Side-chain changes in a minibinder against a GFA family protein

A tryptophan on a loop of the target marked one end of the site, which ran past a serine-rich loop and along the edge of a strand. The target was a GFA family protein from Alphaproteobacteria, and the binder had 64 residues. All structures and outcomes here were computed, and no affinity was measured.

Target sequence: MTELIHKASCMCGEIELEARGKPNYAEYCHCKTCQQSSGSSFMVWVVFDKDKVKITKGSLKLYASSSRLKRGFCATCGSNMSIHSEKCFDIPIGALEDPDKIEITQHIWVKRALKHVYLDDGLPKYDEGAPN

Starting binder sequence: GMTDAELLAEYRRLRRAEAEAGDDPDDPTWQPGPTVVFEAGMSPEEQEAVEDRAWVEHLRRRQQ

Predicted complex (target, then binder):
Amino acid sequence: MTELIHKASCMCGEIELEARGKPNYAEYCHCKTCQQSSGSSFMVWVVFDKDKVKITKGSLKLYASSSRLKRGFCATCGSNMSIHSEKCFDIPIGALEDPDKIEITQHIWVKRALKHVYLDDGLPKYDEGAPN
Amino acid sequence: GMTDAELLAEYRRLRRAEAEAGDDPDDPTWQPGPTVVFEAGMSPEEQEAVEDRAWVEHLRRRQQ
């Protein structure tokens, strides 16, 4: 009974997610698709194993943005809610009920980072995806 | 035309080939796949089945 539960919801409340335990990691992603899908300079993803996350309310609509990644969102309010890969279910940090509990550990795709973004924060930075 | 099983095998081959070629999320040559819906209460296995069905239908439509 010691496993932490992370709760997330969309802006309108129609979608709820629960994720169990410590995330594998959390990261800034600077890729172009993250910029376009969010309308922001980057996304921050909290990455869980797929079997740790449940949709507890509502429906995720998914867009296959690449051969590997599907991007989940609320069709009612537009909130970004997830990325799905073969083994992982990622949740945007801003969808979490308590985002300040998350330790962000790295930056990926920094070769596409917008020039206004300050990157000198002491975290590891990868030009493309992180190793492994 | 191709059967559902043959279309599913083709989809899985394409997905595997793309993953092996690289994982650039911004590949400009990627053609959009179908939209899929995951409902509350679905297991990962159910989610995969819904995705597979959506891709088979998508690929069948592209073969007209």

In the starting model, binder loop residues D24, P25 and D26 lay against target W109, R112 and C31 to T33. The binder's strand paired with the target backbone through V36 and F38. From the binder's first helix, E18 touched target S67, and from its second, E51 formed a salt bridge with target K70. Each design changed binder residues in the baseline, meaning the best design so far, and was compared with it.

The E18->Q + D26->N + G33->K + V36->T variant, modelled with the target, was seemingly a far weaker binder. It had no reliable pose. The changes removed the charge that D26 paired with target R112, neutralised E18, enlarged a strand glycine near target A64 and put a hydroxyl where V36 met target L62. Their effects could not be separated.

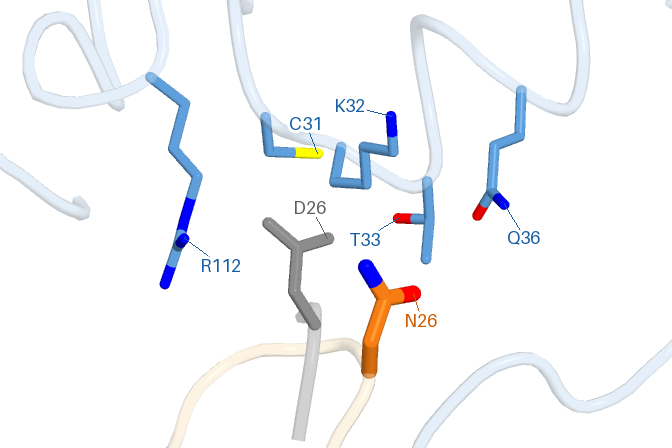
D26->N beside target C31, K32, T33 and R112, with the old side chain gray, the new one orange and target residues blue. Here and below, any dashes link polar atoms that lie close in one sampled model; a bond that most other predictions lack is treated as absent in the text.

Under V36->T + F38->Y + A40->E + E51->K, predicted affinity moved far downward. Again the binder could not be placed with confidence. V36 and F38 had rested on target L62, A40 on target I55 to K57, and E51 on target K70. Added polarity along the strand and its following loop, or the charge reversal, might have been responsible.

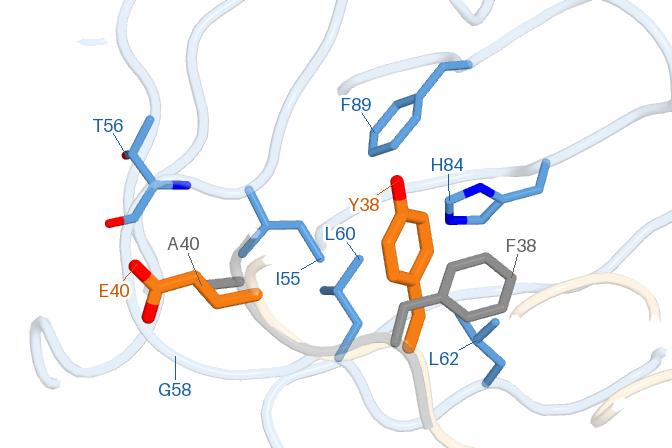
F38->Y and A40->E with target I55, G58, L60, L62 and H84.

The E51->K variant's predicted affinity sank below the baseline. No dependable pose emerged. Lysine replaced the salt-bridge partner of target K70 with a like charge, so repulsion was a plausible cause.

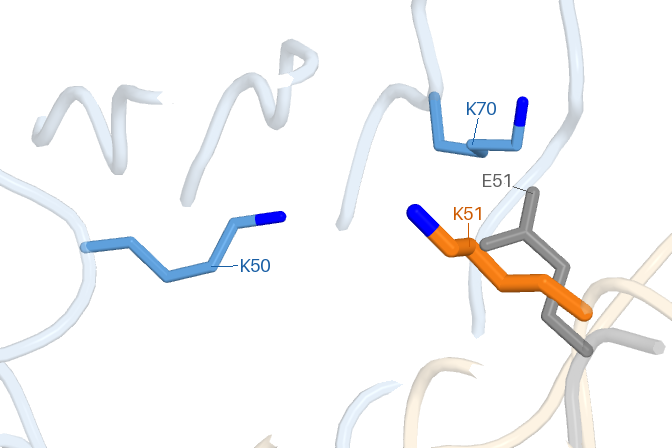
E51->K with target K50 and K70.

Introducing D23->F + P25->V was predicted to leave binding intact. In the binder loop, D23 had only grazed target R68 and W109, whereas phenylalanine lay against target R68 and L69. Valine preserved the proline's contacts with target C31, T33 and W109 and also reached L69. The added nonpolar contact brought no evident benefit, and the starting sequence remained the baseline.

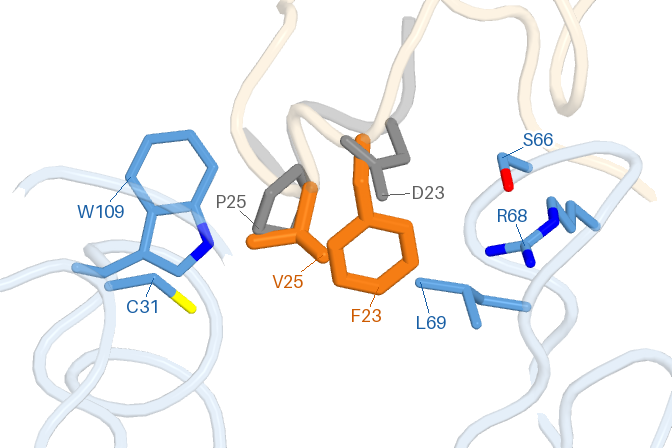
D23->F and P25->V with target C31, R68, L69 and W109.

For F38->Y, the computed change in binding was negligible. Tyrosine kept the backbone hydrogen bond to target L60 and the packing against L62 and H84, and added I55. Binder D23 also gained a salt bridge with target R68. The site apparently accommodated a hydroxyl without rewarding it, and the change was not kept.

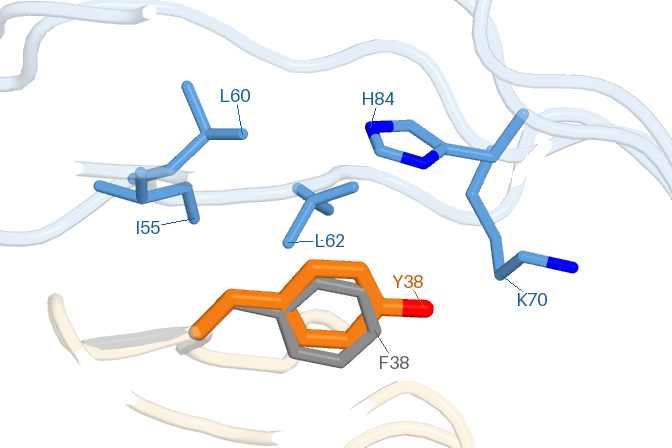
F38->Y with target I55, L60, L62 and H84.

Next came D24->R + F38->W, which left predicted binding about the same. Arginine gave up the salt bridge with target R112 and scarcely reached W109. Tryptophan retained the phenylalanine's contacts and extended to target I55 and K70. Either both were tolerated or their effects cancelled, and neither was carried forward.

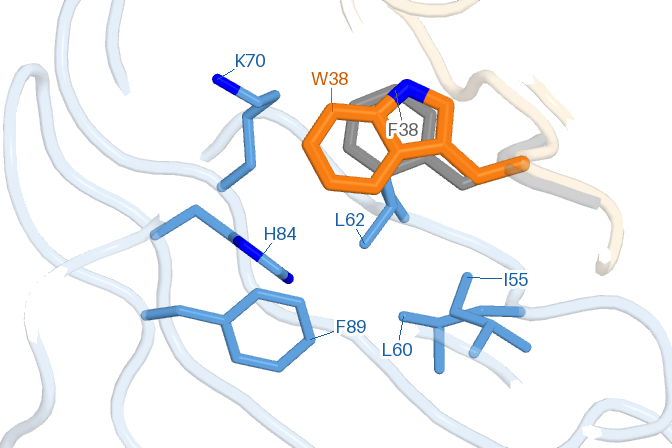
F38->W with target I55, L62, K70 and H84.

The D27->S + E39->P + E51->M + D52->R variant, modelled with the target, was seemingly a stronger binder. Positions 27 and 52 made no lasting target contact before or after. Proline lost the glutamate's hydrogen bond to target S59, while methionine still lay against target K70, showing that this salt bridge was dispensable here. Elsewhere, binder R15 gained a hydrogen bond to the backbone of target S67, despite approaching the like-charged R68. No single change could be credited, and all four entered the baseline.

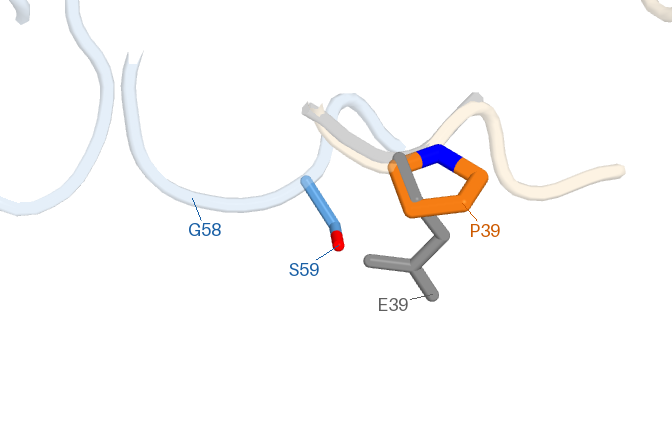
E39->P with target G58 and S59.

Under W30->L + Q47->E, predicted affinity moved upward. Leucine kept the loop's contact with target S66 but lost L69. In the second helix, Q47 had only brushed target I55, whereas glutamate formed salt bridges with target K50 and K70, hydrogen-bonded to H84 and packed against L62. An acid between two lysines was an appealing explanation, though it was not tested alone. Both changes were kept.

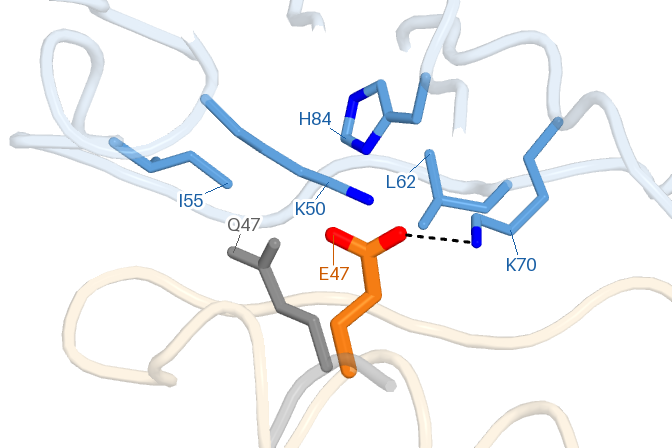
Q47->E with target K50, L62, K70 and H84.

The Y11->E variant's predicted affinity sank far below the baseline. Both side chains made only glancing contact with target S67, so direct contacts explained little. Binder R15 lost its hydrogen bond to the S67 backbone, suggesting that the tyrosine helped position the first helix.

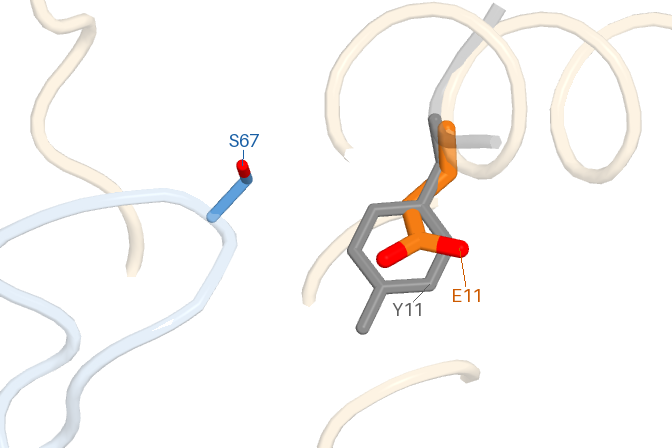
Y11->E with target S67.

Introducing P44->F was predicted to raise binding. Proline, early in the second helix, had touched target K50, and phenylalanine reached both K50 and F89. Binder E47 meanwhile lost its links to target K50 and H84. An aromatic ring suited this neighbourhood chemically, but the contacts did not establish the cause of the gain. This design became the baseline.

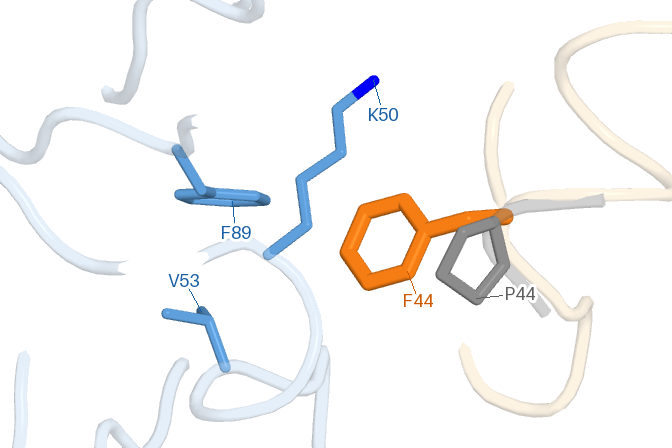
P44->F with target K50, V53 and F89.

For F44->V, the computed change in binding was negligible. Valine lost target F89 and hardly touched K50. Ring packing therefore seemed unnecessary, and the earlier gain may have owed more to replacing proline. F44 was retained.

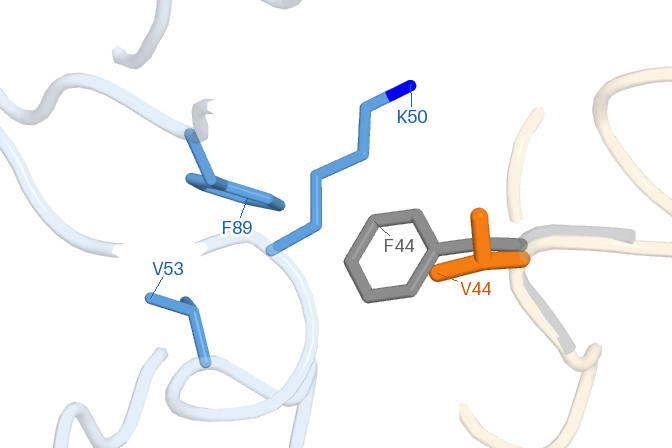
F44->V with target K50, V53 and F89.

Next came V36->F + P39->Y, which was predicted to hurt binding severely. Phenylalanine kept the strand's contacts with target L62 and reached K70, while tyrosine lay against target S59, which proline had only skimmed. However, binder R15 and E18 lost hydrogen bonds to the target's S66 to R68 loop. Extra bulk on the strand may have shifted the first helix.

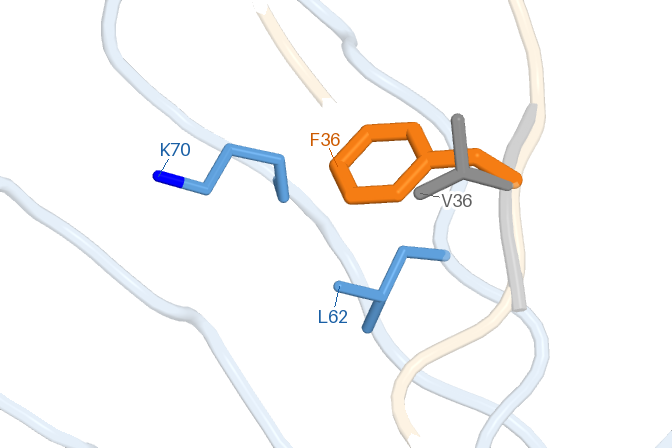
V36->F with target L62 and K70.

The P32->I + W55->N variant, modelled with the target, was seemingly a far weaker binder. Loop position 32 touched the target only lightly in either form. W55, in the second helix, had covered target A64, S66 and S67, and the small, polar asparagine held none of these contacts. Binder L14 and R15 also lost backbone hydrogen bonds to S67. Loss of the large ring was the more visible explanation, although the proline may have mattered too.

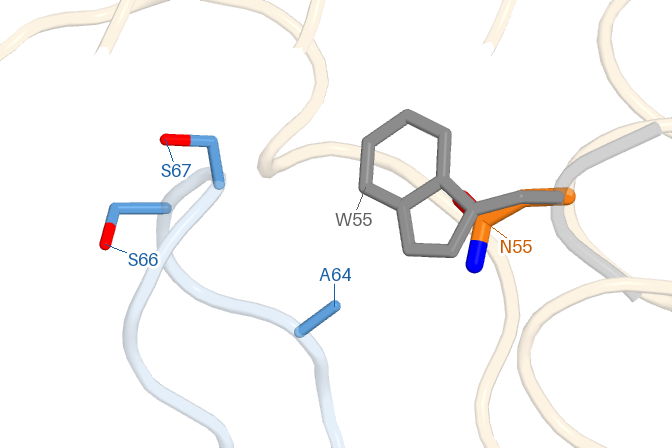
W55->N with target A64, S66 and S67.

Under P34->A, predicted affinity moved far downward. The strand's backbone hydrogen bond to target A64 survived, but binder R15 left target R68 and E18 lost its hydrogen bond to target S66. Proline restricts backbone rotation and may have fixed a shape that kept the strand and first helix aligned.

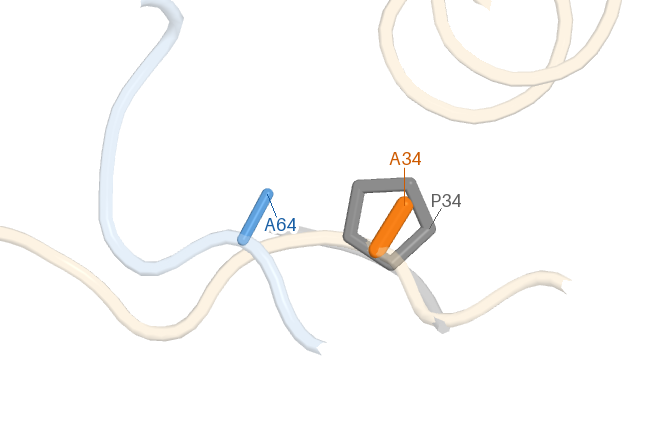
P34->A with target A64.

The F44->Y + M51->A variant's predicted affinity stayed about level with the baseline. Tyrosine kept the packing on target K50 and F89 and added hydrogen bonds to the backbones of K50 and V53. Alanine lost target A64 and most of the contact with K70. A gain may have offset a loss, or neither mattered much, and the baseline stood.

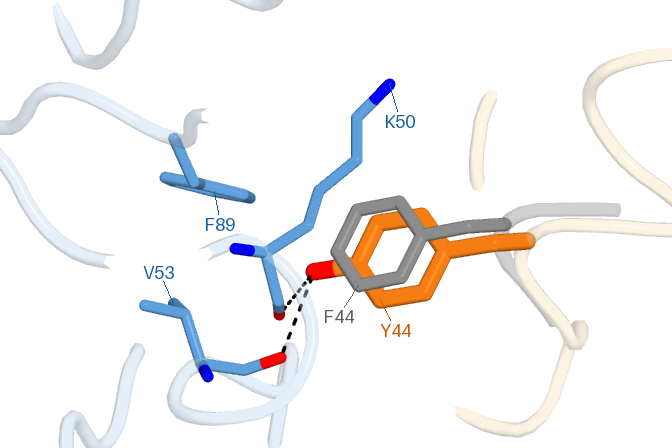
F44->Y with target K50, V53 and F89.

Introducing F44->E + E48->Y was predicted to lower binding greatly. Glutamate still touched target K50 but not F89, and tyrosine abandoned the salt bridge that E48 had made with K50. Binder E47 also lost packing against target K70. Since valine had managed without F89, the lost salt bridge or the new charge at position 44 seemed the likelier cause.

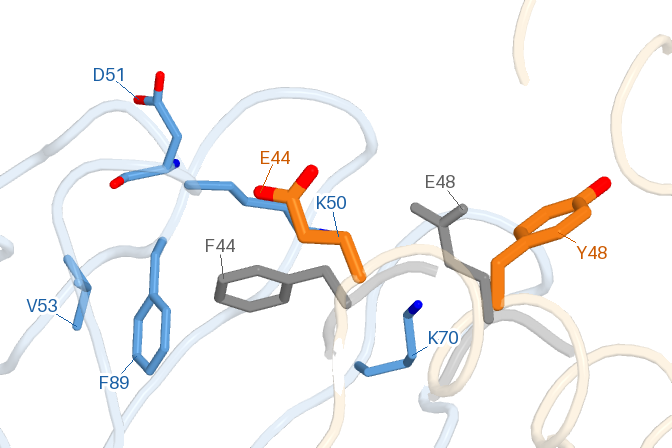
F44->E and E48->Y with target K50, D51, K70 and F89.

For R15->Y + V36->P, the computed change in binding was a large decrease. Tyrosine stayed against target S67 and R68 but lost the arginine's side-chain hydrogen bond to the S67 backbone. Proline kept contact with target L62, though it lacks the amide hydrogen normally used in strand pairing. Farther away, binder D24 lost its salt bridge to target R112 and D26 lost contacts with target C31 and K32. Either change could have disturbed the fit.

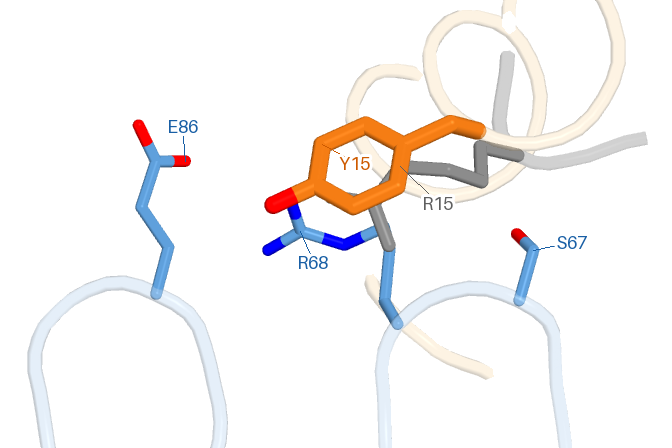
R15->Y with target S67, R68 and E86.

Next came R15->D + P39->Y, which was predicted to hurt binding. Aspartate turned a like-charge pairing with target R68 into a salt bridge, but gave up the hydrogen bonds to S67. Binder D23 lost its own bridge to R68, and tyrosine again lay against target S59. Hydrogen bonding to the serine loop perhaps mattered more than charge matching, although P39->Y prevented a firm assignment.

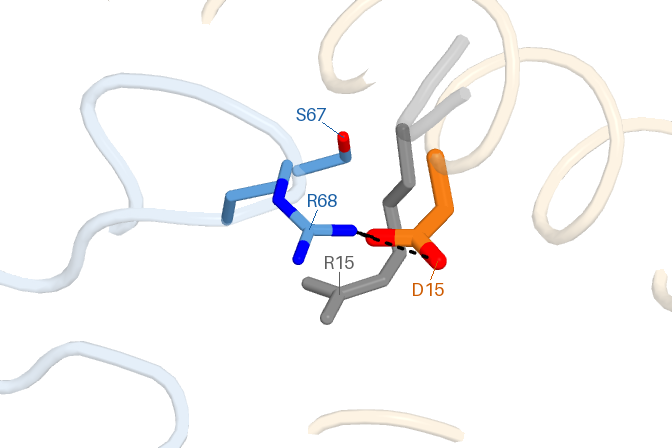
R15->D with target S67 and R68.

The P34->I variant, modelled with the target, was seemingly a far weaker binder. As with alanine, the backbone bond to target A64 persisted while the first helix lost contacts, here the hydrogen bonds from binder L14 and R15 to target S67. A larger nonpolar side chain thus did not replace proline, consistent with a role in backbone shape.

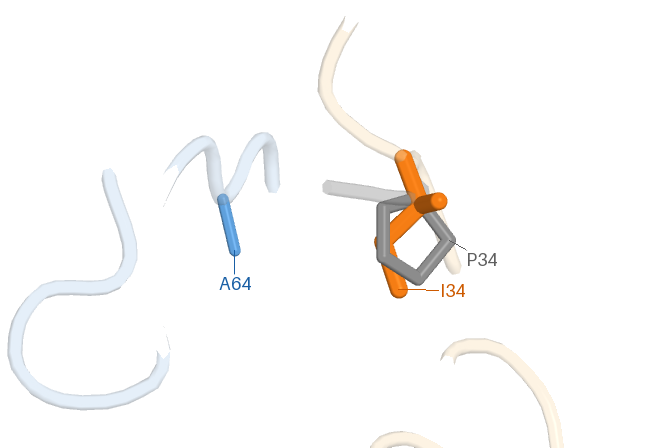
P34->I with target A64.

The best design carried D27->S + W30->L + E39->P + P44->F + Q47->E + E51->M + D52->R. It had a confidently modelled interface and was predicted to bind far better than the start.

Final binder sequence: GMTDAELLAEYRRLRRAEAEAGDDPDSPTLQPGPTVVFPAGMSFEEEEAVMRRAWVEHLRRRQQ

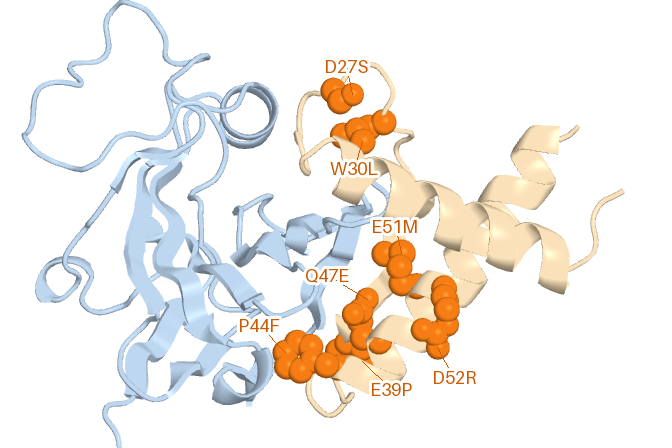
The final complex, with the target pale blue, the binder pale orange and side chains differing from the start as orange spheres.

Overall, the predictions favored a binder that paired with the target's strand while holding its first helix against target S66 to R68. On the binder strand, they favored proline at 34 and accepted any of three aromatic rings at 38. Valine at 36 appeared the safest choice, though its replacements were never tested alone. Near the serine loop, they favored keeping binder Y11 and, less certainly, R15 and W55, with E18 supplying further hydrogen bonds. Binder P25 and D26 anchored the end by target W109 and R112.

Facing target K50 and K70, the predictions favored acids at binder positions 47 and 48 and an uncharged residue other than proline at 44, while 51 tolerated methionine or alanine. Changes to avoid were lysine at 51, glutamate at 11, and alanine or isoleucine at 34. Added contacts counted for little when the hydrogen bonds to the serine loop were lost.